The target is a thiol-disulfide isomerase/thioredoxin from Weeksellaceae, possibly one domain of a longer protein.

Target sequence: MKKIILGVAVLVFAISCKKENKTIDATPELVENTAPEIENSTESNNLPEFSTEKMADYLADKKNDTLYVTNFFATWCGPCMQEIPHFIAKKKELKDQPVKFTFVSIDEKKDWGTKVVDFAAKNDLAKNIVLLDGQNLDEAFFKNNFQTWDGSGIPFTIIKKGNKREEIFGFTSEETLNQRINILQK

The site consists mostly of loops, which contribute W76, I106, E108, L137, D138 and the stretch from D150 to I154. Helical residues G134, Q135 and F142 and the strand residue F169 complete it. The binder is a 120-residue nanobody, numbered sequentially rather than by an antibody scheme.

Starting binder: EVQLVESGGGLVQPGGSLRLSCTTSTSVLSLSYVGWYRQAPGKQRELVASIMFYGRISYADSMKGRFTISRDNARNTVFLEMNNLTTEDTAVYYCNAKLPTRSLTLIDYWGQGTQVTVSS

The predicted pose of the binder on its target:
């Protein structure tokens, strides 16, 4: 069976992640570089962490009519930040249909309680974001869960319904997102 | 274009330690992969250690326990800590980075290398 690699003419790299957080280097207890209110910024860390096994279970084919849109991102990833508004708009449009949107952060753990929580709050995504520790990912995880993605970069989107799927590496335009969702909703 | 600059090489006695640095001209997080390779005189270039942008680290089997790869994302630098060096570690050490393209292929970039000489 011939695989159709969808031609994605989008940015494949997250070069614009120049948010110089710091020089927090090798001393993780750098309360000294001291964002003065680390405590204040971490008052609510409700984002769930998925193990690689739970992520694989979530991505597995389902015997139901729900369409699952899963976006892999990081807060430092410029193209990710540019495309996520398209997903948010589509999530709002489809709120009454059997469609679930999940945004998987592969940010480093040190940023989960600050940058990722802040991003979730700003975008009203606290119920849609899960945390995935990139250090636990390996070749087997990518090979077992994706047809085209080997983890070479983000953003990456996989859309599934039943045993059908669409995979998109790189920036996803609103038009492309609509087309791929429409294909699978039929 | 990505540019890579290695530093930290030099002459060291057996049993000694060195820390190599590879500084990248772009964000180290935008690179799919950063790896250290080495080439001894008359030998083929071989992988030493690597780190994926999502944090997964790999070592060649012969390097485990003596060498440690790490990175400082704020400084766009990847390090190789080399401990308990022997004369067999004498080589030019090269930094390699891979940048993903829109078509899911990777473009390789190489530094000029830094010489490590282990000699009494």
């Amino acid at each position: 069976m011939k695989k159709i690699i969808l031609g994605v003419a989008v940015l494949v790299f997250a070069i614009s992640c120049k948010k110089e957080n710091k020089t927090i280097d090798a001393t993780p207890e750098l309360v000294e570089n001291t964002a003065p209110e680390i405590e204040n910024s971490t008052e609510s860390n409700n984002l769930p962490e998925f193990s690689t096994e739970k992520m694989a279970d979530y991505l597995a084919d389902k015997k139901n009519d729900t369409l699952y849109v899963t976006n892999f991102f990081a807060t430092w990833c410029g193209p990710c930040m540019q495309e996520i508004p398209h997903f948010i708009a589509k999530k709002k449009e489809l709120k009454d249909q059997p469609v679930k949107f999940t945004f998987v952060s592969i940010d480093e753990k040190k940023d989960w309680g600050t940058k990722v929580v802040d991003f979730a709050a700003k975008n009203d995504l606290a119920k849609n974001i899960v945390l995935l520790d990139g250090q636990n990912l390996d070749e087997a995880f990518f090979k077992n869960n994706f047809q085209t993605w080997d983890g070479s970069g983000i953003p990456f989107t996989i859309i599934k319904k039943g045993n059908k799927r669409e995979e998109i590496f790189g920036f996803t335009s609103e038009e492309t997102l609509n087309q791929r969702i429409n294909i699978l909703q039929k | 274009e990505v540019q890579l600059v290695e530093s930290g090489g030099g002459l060291v006695q057996p049993g000694g330690s060195l820390r190599l640095s590879c500084t990248t001209s772009t964000s180290v997080l935008s690179l799919s992969y950063v790896g250290w390779y080495r080439q001894a005189p008359g030998k083929q270039r071989e992988l030493v250690a690597s780190i994926m942008f999502y944090g997964r680290i790999s070592y060649a089997d012969s390097m485990k326990g003596r060498f440690t790869i790490s990175r400082d994302n704020a400084r766009n630098t990847v390090f190789l800590e080399m401990n308990n060096l022997t004369t067999e570690d004498t080589a030019v050490y090269y930094c390699n980075a891979k940048l993903p393209t829109r078509s899911l292929t990777l473009i390789d970039y190489w530094g000029q290398g830094t010489q490590v000489t282990v000699s009494s």

Every structure and every effect on binding described here is computed, not measured.

At the outset, the binder's CDR2 places F53 against target W76, I106 and S152 to I154, and Y54 against G134, L137, F142 and G151. In CDR1, L29 rests on target W76 and S32 hydrogen-bonds to the backbone of S152. From CDR3, P100 and L104 reach target F169, while framework residues R71 and N73 form a salt bridge and a hydrogen bond with target E108. Each variant edits the binder and is compared with the incumbent, the best design so far.

The first variant, S30R/L104G, ranks worse. S30 in CDR1 has no stable contact, whereas L104 lies against target T148 and F169, packing that glycine cannot supply. The model finds no reliable pose, however, so the cost cannot be assigned to either edit.

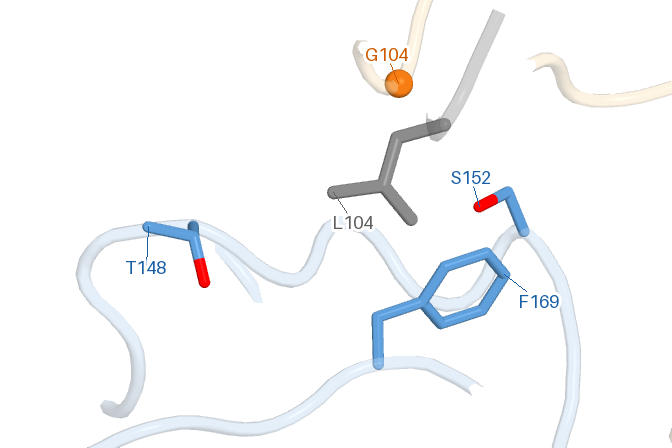
L104G with target T148, S152 and F169; in the close-ups, the old side chain is gray, the new one orange and the target's residues blue. Dashes in these pictures mark polar contacts in a single prediction; a bond that most other predictions lack is treated as absent in the text.

With G55R/L99Y, the modelled interface deteriorates sharply. G55 in CDR2 only grazes target Q135, and L99 in CDR3 has no lasting contact. The placement becomes uncertain, perhaps because arginine crowds the loop or lacks glycine's backbone freedom.

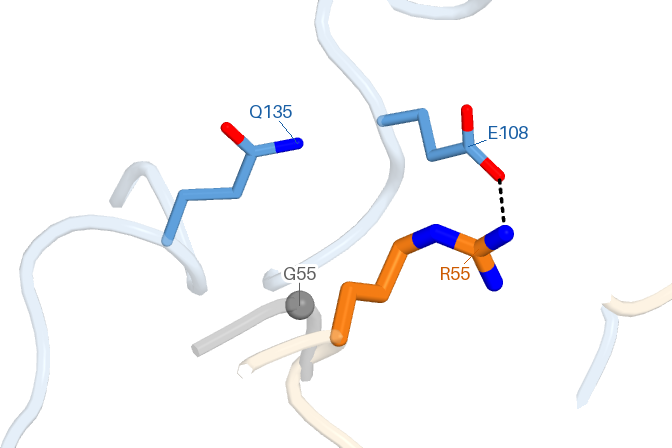
G55R with target E108 and Q135.

F53I/R56M ranks far worse and yields no trustworthy pose. R56 in CDR2 merely brushes target G134, Q135, L137 and D138, but F53 fills a largely hydrophobic patch. Isoleucine keeps the hydrophobicity without the flat ring, which may be a poor trade beside target W76.

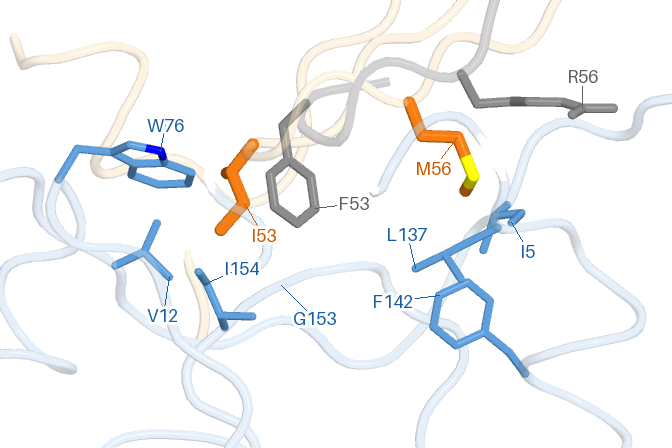
F53I/R56M with target residues including W76, L137, F142, G153 and I154.

The predicted effect of S32N/R56I is strongly negative, and the binder's position is unresolved. Serine's short side chain suits a close approach to the backbone of target S152. The longer asparagine may not preserve that geometry, though the edit at 56 could also be responsible.

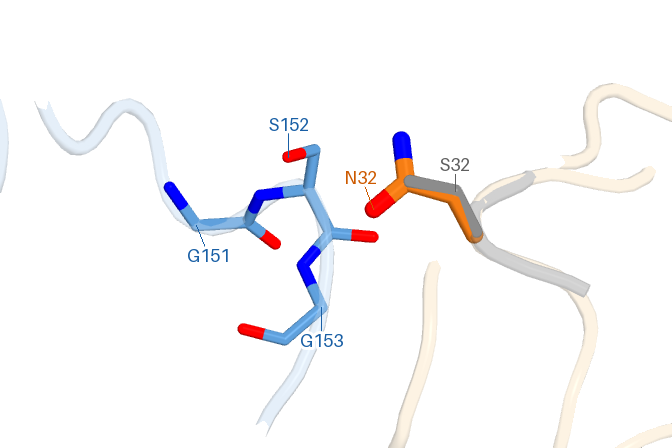
S32N, laid onto the incumbent's pose, with target G151, S152 and G153.

R56V/R102V ranks below the incumbent. Both arginines are peripheral, with R102 in CDR3 just reaching target F169. Two positive charges disappear, but those faint contacts do not explain the result, and no dependable pose emerges.

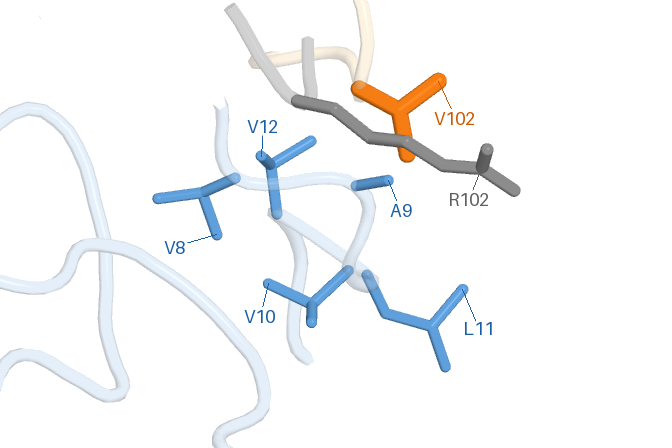
R102V, laid onto the incumbent's pose, with target V8 to V12.

R102N/L106I is predicted to be harmful. These CDR3 positions only skim target F169 and S152, respectively. The variant cannot be placed with confidence, and the old contacts offer no clear reason.

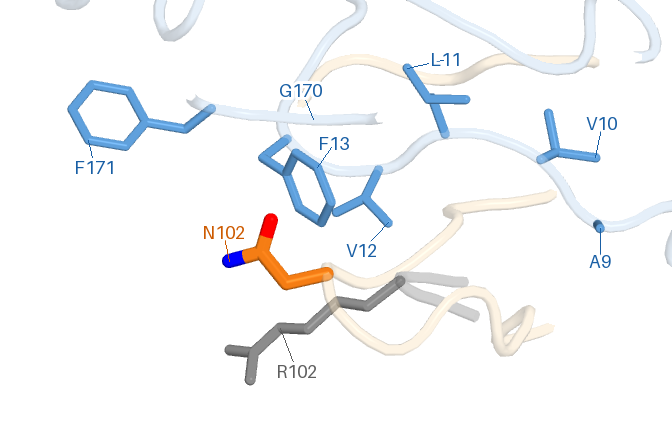
R102N with target A9 to F13, G170 and F171.

For F53W/P100H, the modelled interface deteriorates and the pose is uncertain. Tryptophan stays aromatic but may be too large for the space between target W76 and I106. Histidine, meanwhile, replaces a rigid proline that sits on target F169.

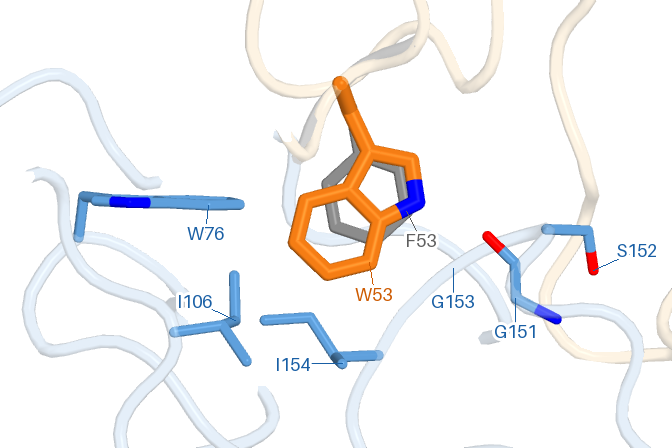
F53W, laid onto the incumbent's pose, with target W76, I106 and G151 to I154.

F53G/Y54F ranks far worse, without a credible pose. Glycine removes the whole side chain that meets target W76, I106 and I154, while phenylalanine removes only a hydroxyl from the ring beside L137 and F142. The first loss is the likelier cause, though the two are not separated.

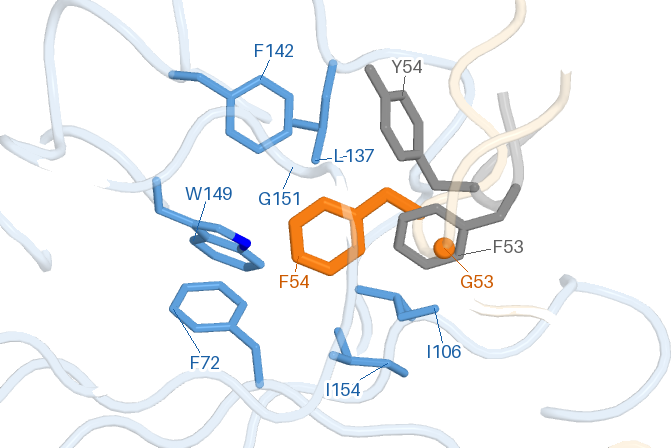
F53G/Y54F with target residues including I106, L137, F142, G151 and I154.

R56F/L104G ranks better and becomes the incumbent. The pose shifts, and F56 packs against target L137 and D138, which arginine only brushed. G104 gives up leucine's packing on T148 and F169, keeping slight contact with S152 and F169. A ring plausibly covers the leucine of the target better than a flexible, charged chain does. L104G appears in both a losing and a winning pair, so its own effect is unclear.

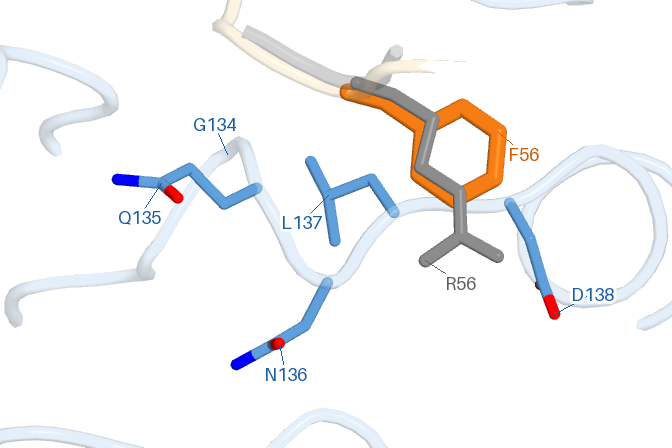
R56F with target G134 to D138.

M52Y/S58N is predicted to be helpful, and both CDR2 edits are carried forward along with R56F/L104G. M52 has only a marginal contact with target G151, and Y52 has no persistent one. Position 58 makes no stable contact before or after. The contacts do not explain the gain, although an indirect effect on loop shape is possible.

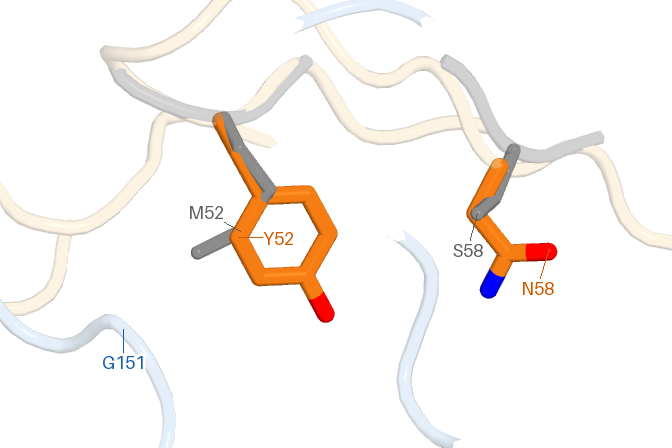
M52Y/S58N with target G151.

F56R/P100L ranks far worse. In the incumbent, F56 lies across target Q135, L137 and D138, and P100 now rests on S152. The variant has no well-defined pose, which could reflect the missing ring, a looser CDR3, or both.

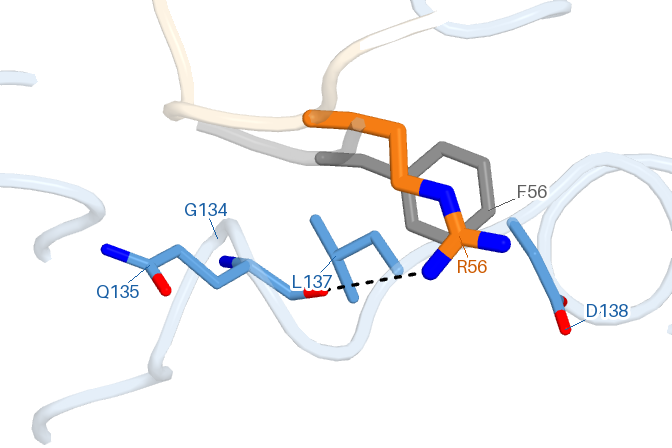
F56R with target G134, Q135, L137 and D138.

The predicted effect of L29M/F56Q is also strongly negative, with the docking left in doubt. Methionine is more flexible than the leucine on target W76, and glutamine offers a polar amide where a ring covered L137. Either could weaken the packing.

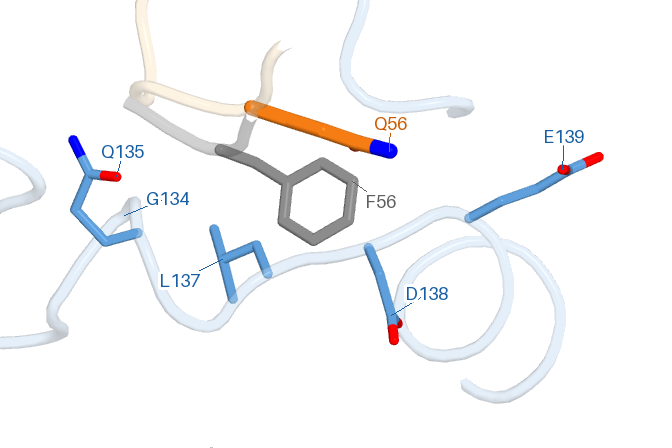
F56Q with target G134, Q135 and L137 to E139.

Under F53L/G55N, the modelled interface deteriorates greatly. Where F53 meets target W76, I106, G153 and I154, leucine retains only I106. N55 packs on target Q135, which glycine scarcely reached, but the pose shifts, F56 loses its own contact with Q135, and the salt bridge from R71 to target E108 breaks. One new local contact thus comes with losses across the site.

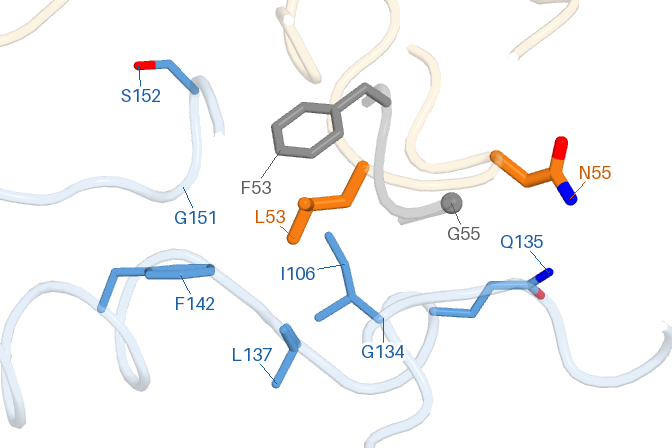
F53L/G55N with target residues including I106, G134, Q135, L137 and F142.

F53T/T101I is predicted to be very harmful and gives no convincing pose. Threonine is small and polar, probably a poor match for the hydrophobic patch under F53. T101 in CDR3 has only a glancing contact with target F169, and the share of the loss due to isoleucine is unknown.

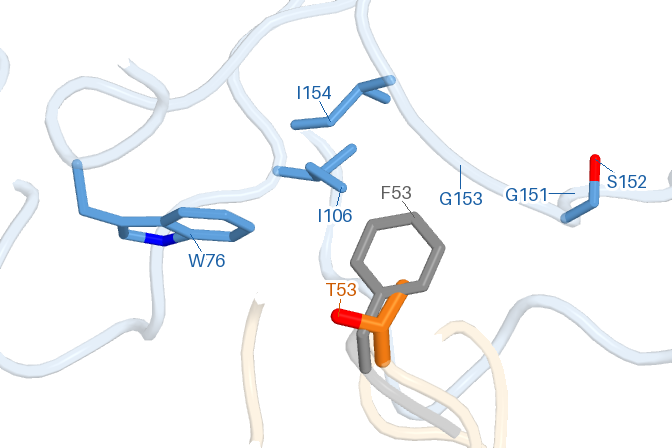
F53T, laid onto the incumbent's pose, with target W76, I106 and G151 to I154.

F53Y/Y54M ranks far below the incumbent. Tyrosine adds a hydroxyl that may find no partner near target I106 and I154, and methionine removes the ring that meets L137 and F142. With no reliable placement, both explanations remain inferences.

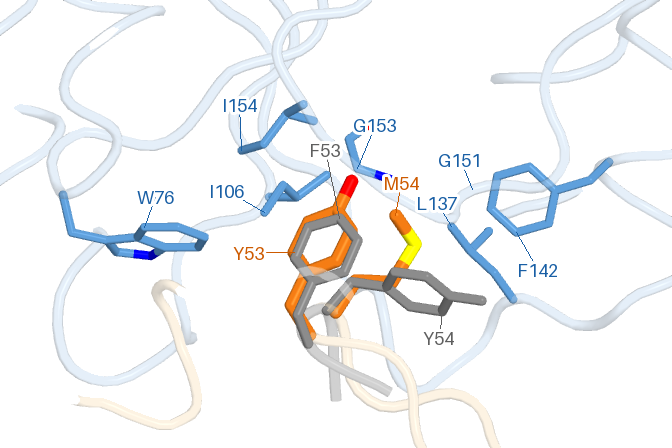
F53Y/Y54M with target residues including W76, I106, L137, F142 and I154.

With F56R/I57T, the predicted effect is strongly negative. R56 hydrogen-bonds to the backbone of target L137 and still lies against D138, but the ring's packing on Q135 and L137 is gone. Position 57 has no steady contact in either form. Elsewhere, F53 gains target S152 and P100 gains F169, while N73 loses its hydrogen bond to E108. The new contacts apparently do not make up for the lost ones, although I57T could also disturb CDR2 indirectly.

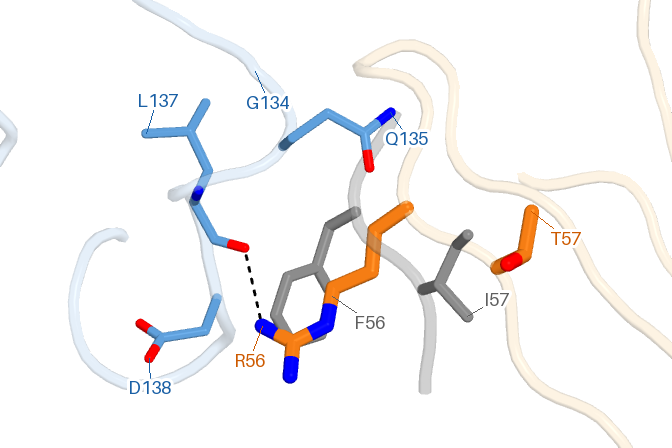
F56R/I57T with target G134, Q135, L137 and D138.

The best design overall carries M52Y/R56F/S58N/L104G. It ranks far better than the start, and its predicted interface is moderately confident.

Final binder: EVQLVESGGGLVQPGGSLRLSCTTSTSVLSLSYVGWYRQAPGKQRELVASIYFYGFINYADSMKGRFTISRDNARNTVFLEMNNLTTEDTAVYYCNAKLPTRSGTLIDYWGQGTQVTVSS

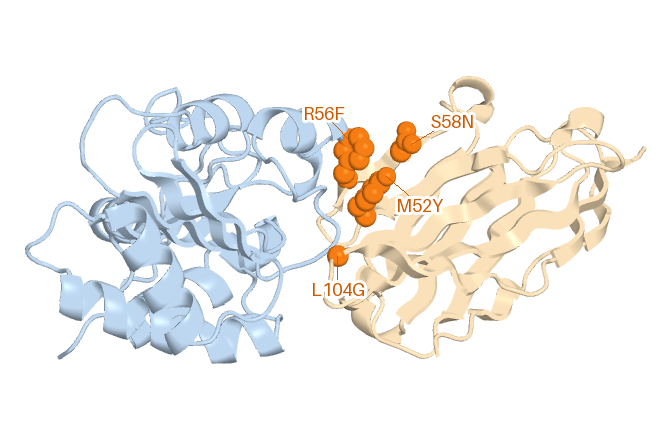
The whole final complex, with the target pale blue, the binder pale orange and the side chains that differ from the start as orange spheres.

For this target, the predictions favor a cluster of aromatic rings in the binder's CDR2: F53 against target W76, I106, G153 and I154, Y54 against G134, L137, F142 and G151, and F56 across Q135, L137 and D138. Around them, the favored design keeps hydrophobic L29 on target W76, small polar S32 at the backbone of S152, compact P100 on S152, and R71 and N73 as charged and polar partners for E108. Y52, N58 and G104 belong to the improved design, but have no clear contact role.

The predictions argue against replacing F53, since variants with smaller, aliphatic, polar or larger aromatic residues there all rank lower. They also disfavor giving up the ring at 56 for arginine or glutamine, or putting a side chain on G55. Because every variant pairs two edits, these preferences are inferred from recurring patterns, and the clearest is to preserve the aromatic packing of CDR2.